An arginine on a helix of AseR, a bacterial helix-turn-helix transcriptional repressor, was the most distinctive residue of the site, with serines and a phenylalanine close by. A nanobody against this site was altered in steps, each compared with the best design so far, the baseline. All structures and binding effects described here were computed, and none was measured.

Target sequence: MKELSSIFKALSDETRLRIVKLLENGELCVCHIVAAVDMSQSRISFHLKILKDAGLVKDRREGRWMRYRLNESDLFKRLLFLSIAERVKNEEMAGDRERLEAFIASRPQEFAGLAAACCSRVRRKTVPGFMFQVSTVRLK

Starting nanobody: QVQLQESGGGLVQAGGSLRLSCAASGSLSSDYAMGWYRQAPGKQREFVAISGTGWTDYAGSVKGRFTISRDNAKNTVYLQMNSLEPEDTAVYYCNVNDERDEYWGQGTQVTVSA

Predicted structure:
């Protein structure tokens, strides 16, 4: 019962729902989430830690930077994220997605240490009718 | 409306210890996190440690040397800094996040001499 209560508490916040929706198409670095949601890094980190503590996101280290993804380890969470995606319309996320795309487009190609690569490595592929993010998919 | 009072900074020799504290006054929501960021001259502000409800987190560079603790009755967070190195020299800022907003302290200088 505690785990379920923690999940719903973590999701009862507009900012955390926006973060969950942003992660629906794959992994993002903290800097991408900061740009998309348009809040300070400390505000975004606060919300990400709440989501992680509730088991809703996982992080991984890439150099000096952290990447975040949805934790889809079980059926309940997968259905929960699908339900959120269905209820949160893409129009409601238009501002966040526009800021994310502007952030990605405004960054020059960086060649630096491994840490800098995290925030500069998101590439998009465009297919007629929708967009993909090219992510570094980690196989087990 | 939330005021933060930081204390405990100063000058210490390498290998030494300091304890920072930050007390929050005013109204915070029931779910909040308190922590520390630091900024060295010419560098960007970086995360150090944070304590939330039932969880803590640390930057990799301080893990094992720094310990964050919290007195919920006093809305006060402490940072015990052990095995200090010259690279820990910075202004340390208290940061508080609740459901509505974030708050920053004025900063306290920590200087670690070789």
């Amino acid at each position: 019962m505690k785990e379920l209560s923690s999940i719903f508490k973590a999701l009862s916040d507009e900012t955390r729902l926006r973060i969950v929706k942003l992660l629906e198409n794959g992994e993002l670095c903290v800097c991408h989430i900061v740009a998309a949601v348009d809040m300070s890094q400390s505000r975004i980190s606060f919300h990400l830690k709440i989501l992680k503590d509730a088991g809703l996101v996982k992080d991984r280290r890439e150099g000096r930077w952290m990447r975040y993804r949805l934790n889809e380890s079980d059926l309940f969470k997968r259905l929960l994220f699908l339900s959120i995606a269905e209820r949160v319309k893409n129009e409601e996320m238009a501002g966040d997605r526009e800021r994310l795309e502007a952030f990605i487009a405004s960054r020059p190609q960086e060649f630096a240490g491994l840490a800098a690569a995290c925030c500069s490595r998101v590439r998009r592929k465009t297919v007629p009718g929708f967009m993909f993010q090219v992510s570094t998919v980690r196989l087990k | 409306q939330v005021q933060l009072q930081e204390s405990g900074g100063g000058l210490v020799q390498a290998g030494g210890s300091l304890r920072l504290s930050c007390a929050a006054s005013g109204s915070l929501s029931s779910d909040y996190a308190m922590g520390w960021y630091r900024q060295a001259p010419g560098k960007q502000r970086e995360f150090v440690a944070i304590s939330g409800t039932g969880w803590t987190d640390y930057a990799g560079s301080v893990k094992g040397r720094f310990t964050i603790s919290r007195d919920n009755a006093k809305n006060t967070v402490y940072l015990q800094m052990n095995s200090l190195e010259p690279e820990d020299t910075a202004v340390y800022y208290c940061n508080v996040n609740d459901e509505r907003d974030e708050y920053w302290g004025q900063g306290t200088q920590v200087t670690v001499s070789a």

Numbering ran sequentially along each chain, without an antibody scheme. The nanobody's CDR3 gathered around that arginine, target R43, through N97, D98, E99, D101 and E102. In CDR2, I50, W55 and D57 lay against target K49. A33 of CDR1 met target F46, and framework residues Y37 and W104 rested on target S42.

## Step 1: positions 53 and 101

T53->D in CDR2 and D101->G in CDR3 came out about level in the prediction, and the baseline stood. Binder residue 53 grazed target K49 instead of target D53, while glycine preserved the backbone hydrogen bond to target R43. New framework contacts with target Q41 and S42 may have offset packing lost at target F46, K49 and D53.

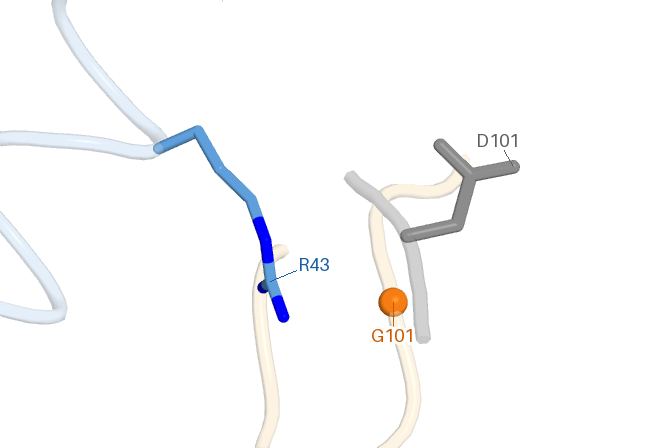
D101->G beside target R43, with the old side chain gray, the new orange and target residues blue. These views use one predicted model apiece and draw its polar contacts as dashes; only those that persist from model to model count as bonds in the text.

## Step 2: positions 54, 99 and 100

With G54->L in CDR2 and E99->R and R100->Q in CDR3, the nanobody was predicted to bind worse. No reliable pose emerged. E99 had formed a salt bridge with target R16, despite lying near the like-charged target D13. Reversing its charge plausibly cost that pairing, although the replacement was not tested alone.

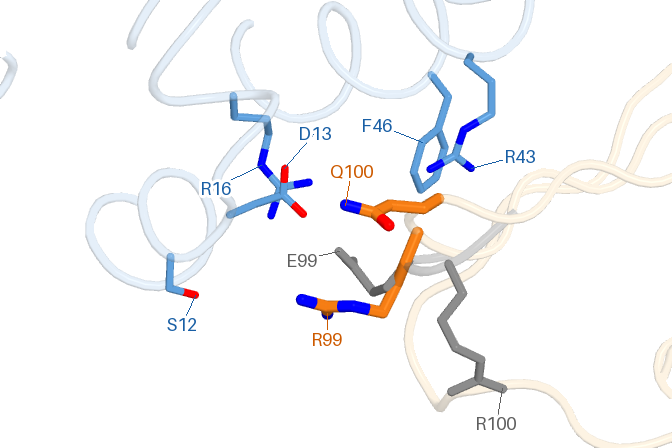
E99->R and R100->Q with target D13, R16 and R43.

## Step 3: position 98

The single CDR3 replacement D98->V came out far behind in the prediction. Aspartate had made a backbone hydrogen bond to target R43, and the valine variant could not be placed with confidence. That bond did not obviously explain the side-chain preference; aspartate may have supported a loop shape that branched, nonpolar valine did not.

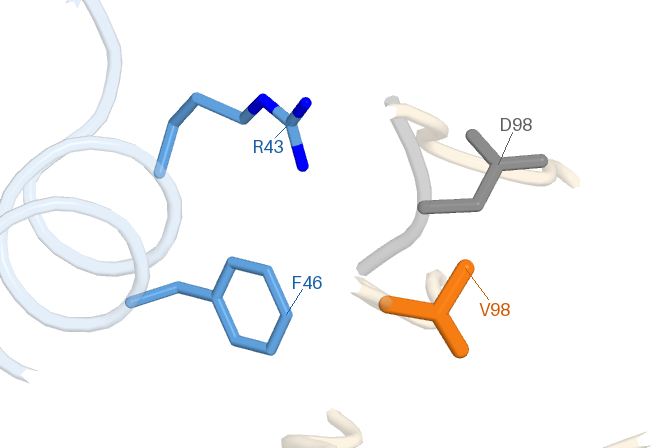
D98->V near target R43 and F46.

## Step 4: positions 50, 97 and 102

Combining I50->W in CDR2 with N97->Y and E102->H in CDR3 made predicted binding far worse. Binder I50 had leaned on target K49, N97 had hydrogen-bonded to target R43, and E102 to target S40 and S42. The bulky rings may have crowded these contacts, but there was no dependable pose to inspect.

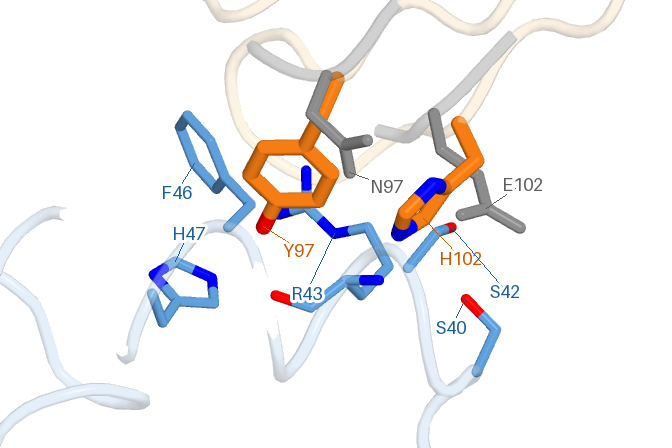
N97->Y and E102->H with target S40, S42, R43 and F46.

## Step 5: positions 31 and 98

D31->Q in CDR1, paired with D98->Y, fell far behind in the prediction. D31 had only brushed target F46, whereas D98 had bonded to target R43. The pose became uncertain, as with valine at 98, although a contribution from the glutamine could not be excluded.

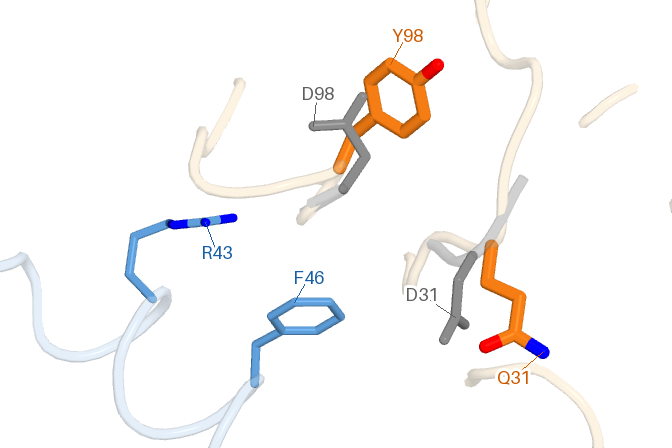
D31->Q and D98->Y near target R43 and F46.

## Step 6: positions 32, 50 and 95

Y32->Q, I50->N and N95->S, one in each CDR, gave a design predicted to bind far worse. Y32 and N95 had made only marginal contact, with target F46 and S42 respectively. Losing the nonpolar surface of binder I50 against target K49 was one possible cause, though the variant's placement was unresolved.

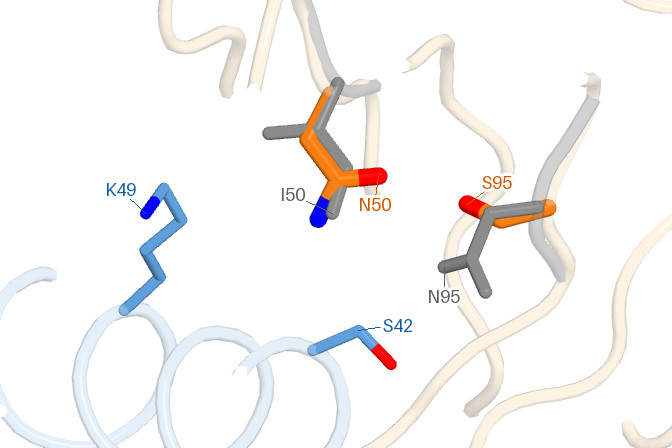
Binder I50->N and N95->S with target S42 and K49.

## Step 7: positions 54, 99 and 101

G54->L, E99->A and D101->T together came out far behind in the prediction. No convincing complex formed. Alanine could not supply the salt bridge from E99 to target R16, but G54->L had also been present in step 2, so lost charge and added CDR2 bulk could not be separated.

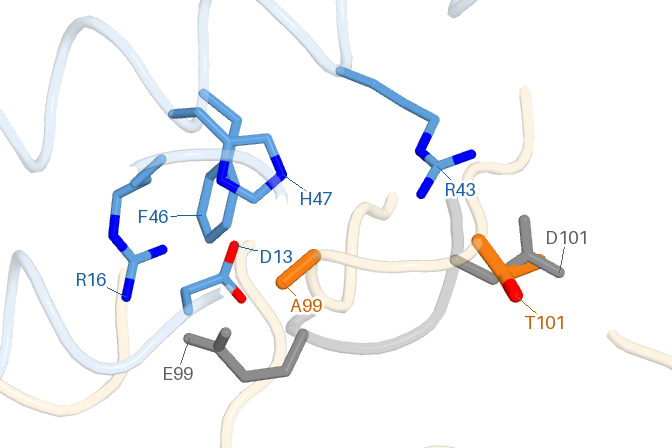
E99->A and D101->T with target D13, R16 and R43.

## Step 8: positions 55 and 95

The variant carrying W55->N in CDR2 and N95->H in CDR3 was predicted to bind far worse. Tryptophan had offered target K49 and D53 a broad face that asparagine lacked, and histidine may have fitted poorly beside target S42. Without a trustworthy pose, both explanations remained tentative.

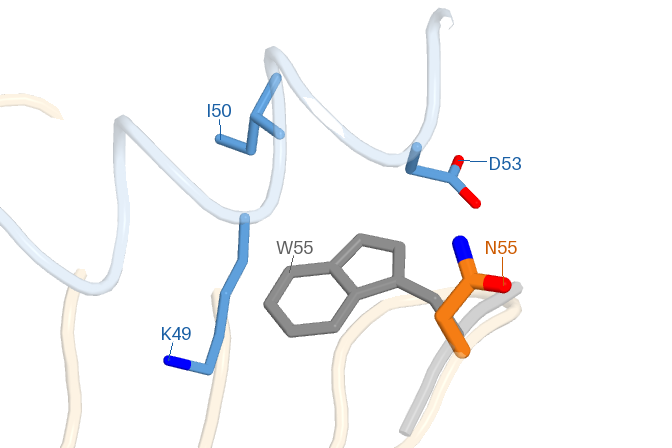
W55->N beside target K49, I50 and D53.

## Step 9: position 31

D31->N came out ahead in the prediction and became the baseline. The CDR1 asparagine kept the light contact with target F46 and also grazed target I50. Such faint contacts explained little, but a neutral amide may have suited these hydrophobic neighbors better than a carboxylate.

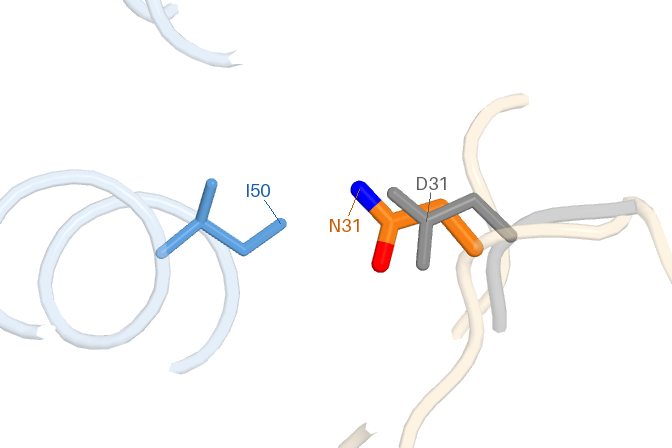
D31->N beside target I50.

## Step 10: positions 33, 54 and 95

With A33->G, G54->A and N95->S, spread across the CDRs, predicted binding was far worse. In the baseline, A33 had rested on target F46, and N95 now hydrogen-bonded to target S42. Shortening both side chains may have removed this support, and the pose was no longer well defined.

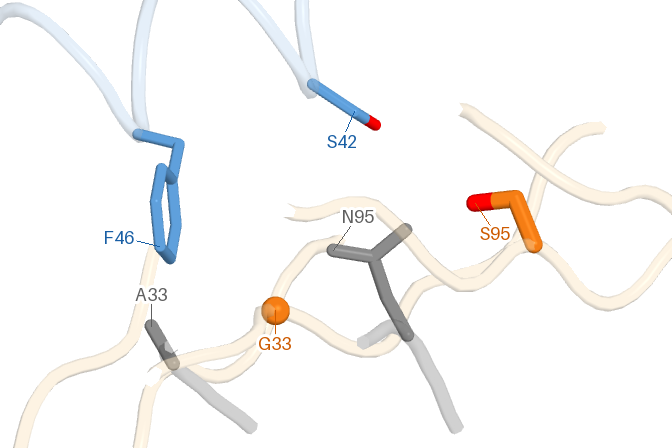
A33->G and N95->S with target S42 and F46.

## Step 11: position 31

N31->I left the design far behind in the prediction. Asparagine had lightly touched target F46 and I50, yet hydrophobic isoleucine yielded no reliable pose. This CDR1 position seemed to prefer a small, neutral, polar residue, for reasons the contacts did not reveal.

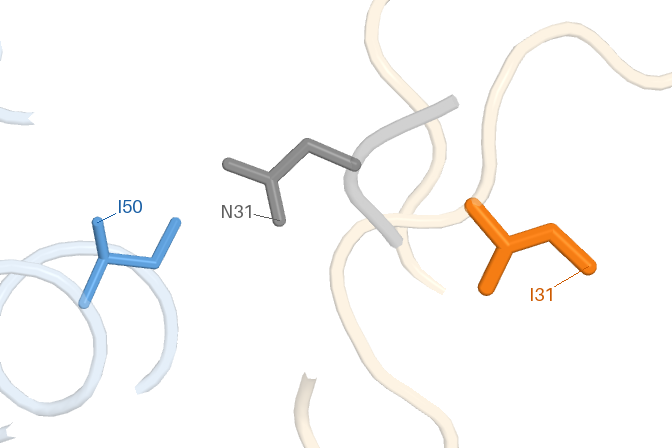
N31->I beside target I50.

## Step 12: positions 32 and 101

Y32->N in CDR1 with D101->G in CDR3 was predicted to bind better, and both entered the baseline. Residue 32 still skimmed target F46, and G101 kept the backbone bond to target R43. The pose shifted, parting A33 from target F46 and W55 from target D53. No new contact accounted for the gain. Glycine's flexibility may have helped, although step 1 had included it without a net benefit.

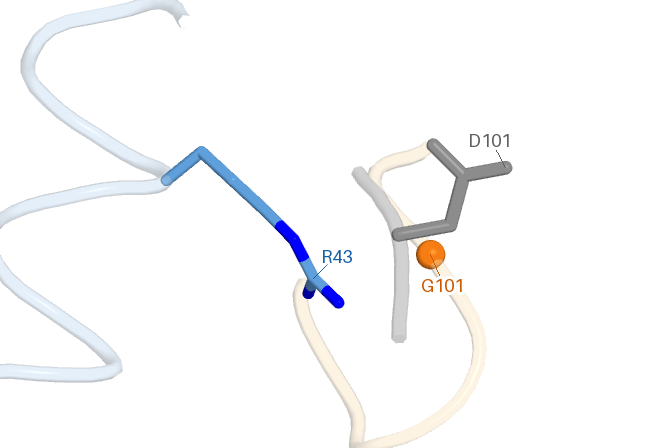
D101->G beside target R43.

## Step 13: positions 54, 97 and 101

G54->D, N97->R and G101->E came out far behind in the prediction. The variant lacked a credible pose. N97 had nestled against target R43 and F46, where another arginine would probably bring crowding and repulsion. Glutamate at 101 may also have restricted the backbone that bonded to R43.

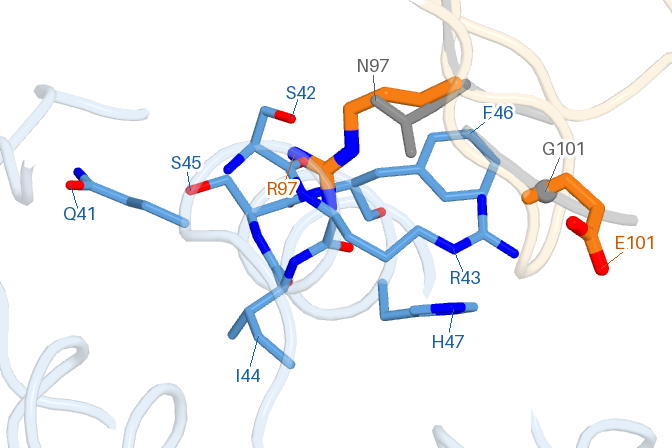
N97->R and G101->E with target S42, R43 and F46.

## Step 14: positions 54, 57 and 97

The replacements G54->R, D57->F and N97->K were together predicted to make binding far worse. The nanobody took a different pose, with F57 against target L82 and E86 and K97 against target R78. Neither G54 nor D57 had held a steady contact in the baseline, so suspicion fell on the loss of N97 beside target R43.

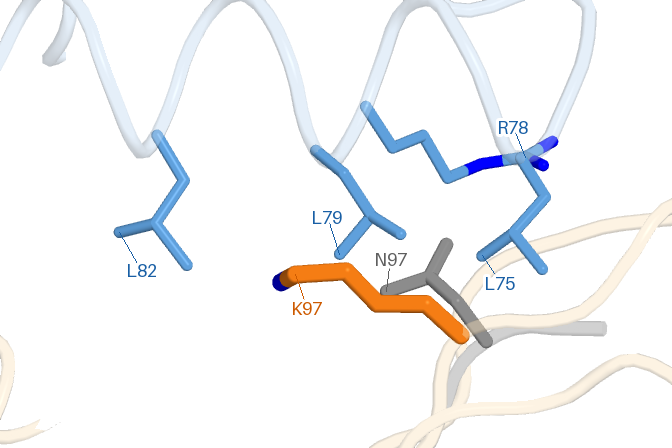
N97->K with target L75, R78, L79 and L82.

## Step 15: positions 54, 99 and 102

G54->H, E99->W and E102->L came out behind in the prediction. In an altered pose, W99 only grazed target K9, L102 brushed target S12 and D13, and H54 found no steady partner. The two CDR3 glutamates had paired with target R16, S40 and S42, and their removal probably loosened the original arrangement.

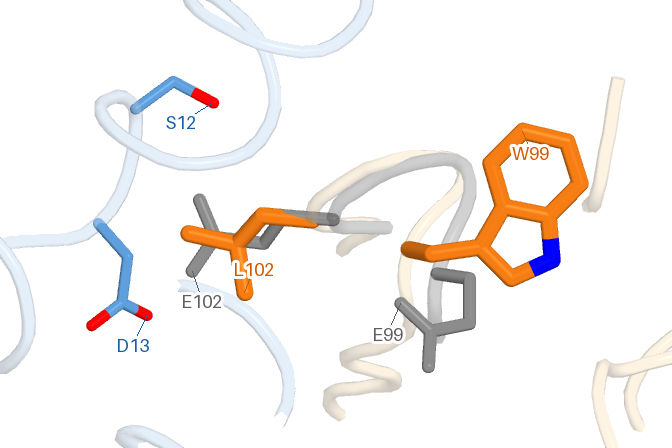
E99->W and E102->L with target S12 and D13.

## Step 16: positions 29, 32 and 57

S29->T and N32->Y in CDR1, with D57->E in CDR2, were predicted to improve binding and were carried forward. The longer E57 hydrogen-bonded to target S45, whereas D57 had lacked a steady partner. As the pose shifted, framework Y37 gained hydrogen bonds to target S42 and F47 settled against target Q41, while E99 lost its backbone bond to target R43. T29 made no lasting contact and the restored Y32 only skimmed target F46. Glutamate's reach was a plausible explanation, but it was not isolated.

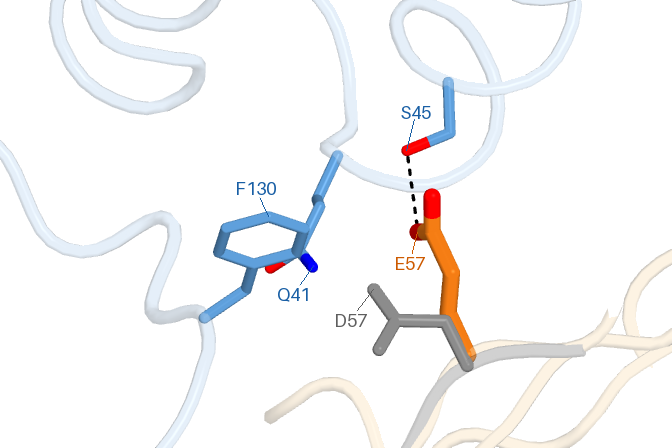
D57->E with target Q41, S45 and F130.

## Step 17: position 97

N97->D alone came out far behind in the prediction. The CDR3 asparagine had hydrogen-bonded to target S42 and R43 while lying against R43 and F46. Although aspartate might seem a natural partner for arginine, no reliable pose remained. The site may have needed the amide's hydrogen-bond donor, or disfavored a charge beside the aromatic ring.

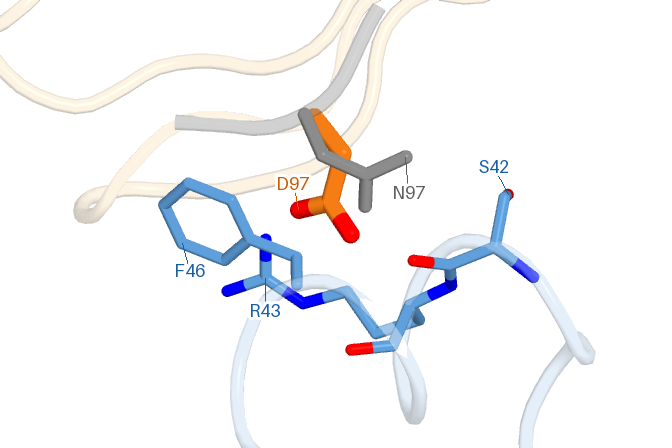
N97->D with target S42, R43 and F46.

## The resulting design and the site's preferences

The design from step 16 was the best overall and was predicted to bind far better than the start, with a confidently modelled interface. It carried S29->T, D31->N, D57->E and D101->G, position 32 having returned to tyrosine.

Final nanobody: QVQLQESGGGLVQAGGSLRLSCAASGSLTSNYAMGWYRQAPGKQREFVAISGTGWTEYAGSVKGRFTISRDNAKNTVYLQMNSLEPEDTAVYYCNVNDERGEYWGQGTQVTVSA

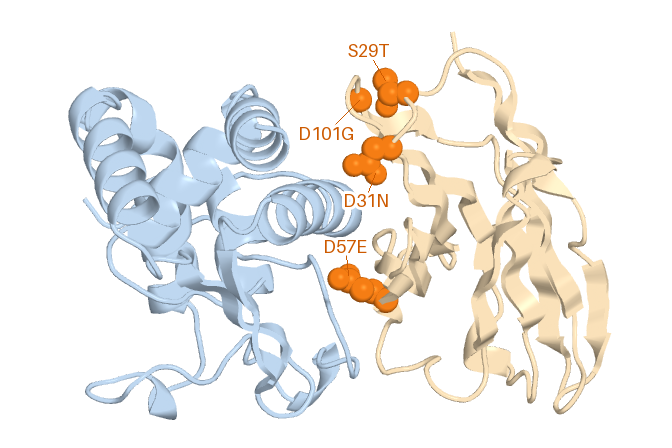
The final complex, with the target pale blue, the binder pale orange and side chains differing from the start as orange spheres.

The predictions favored a polar CDR3 around target S42 and R43. The clearest preferences, from single replacements, were asparagine over aspartate at binder position 97, aspartate over valine at 98, and, in CDR1, asparagine at 31. Combined replacements suggested keeping E99 for target R16, E102 for target S40 and S42, and N95 for S42, while glycine sufficed for the backbone bond at 101.

Around this center, the favored design placed aromatic W55 across target S45, F46 and K49, with E57 reaching S45. Binder Y37, F47 and I50 covered target Q41 and S42. The predictions disfavored variants with charge or bulk at 97, hydrophobic side chains at 31 or 98, or loss of the CDR3 glutamates.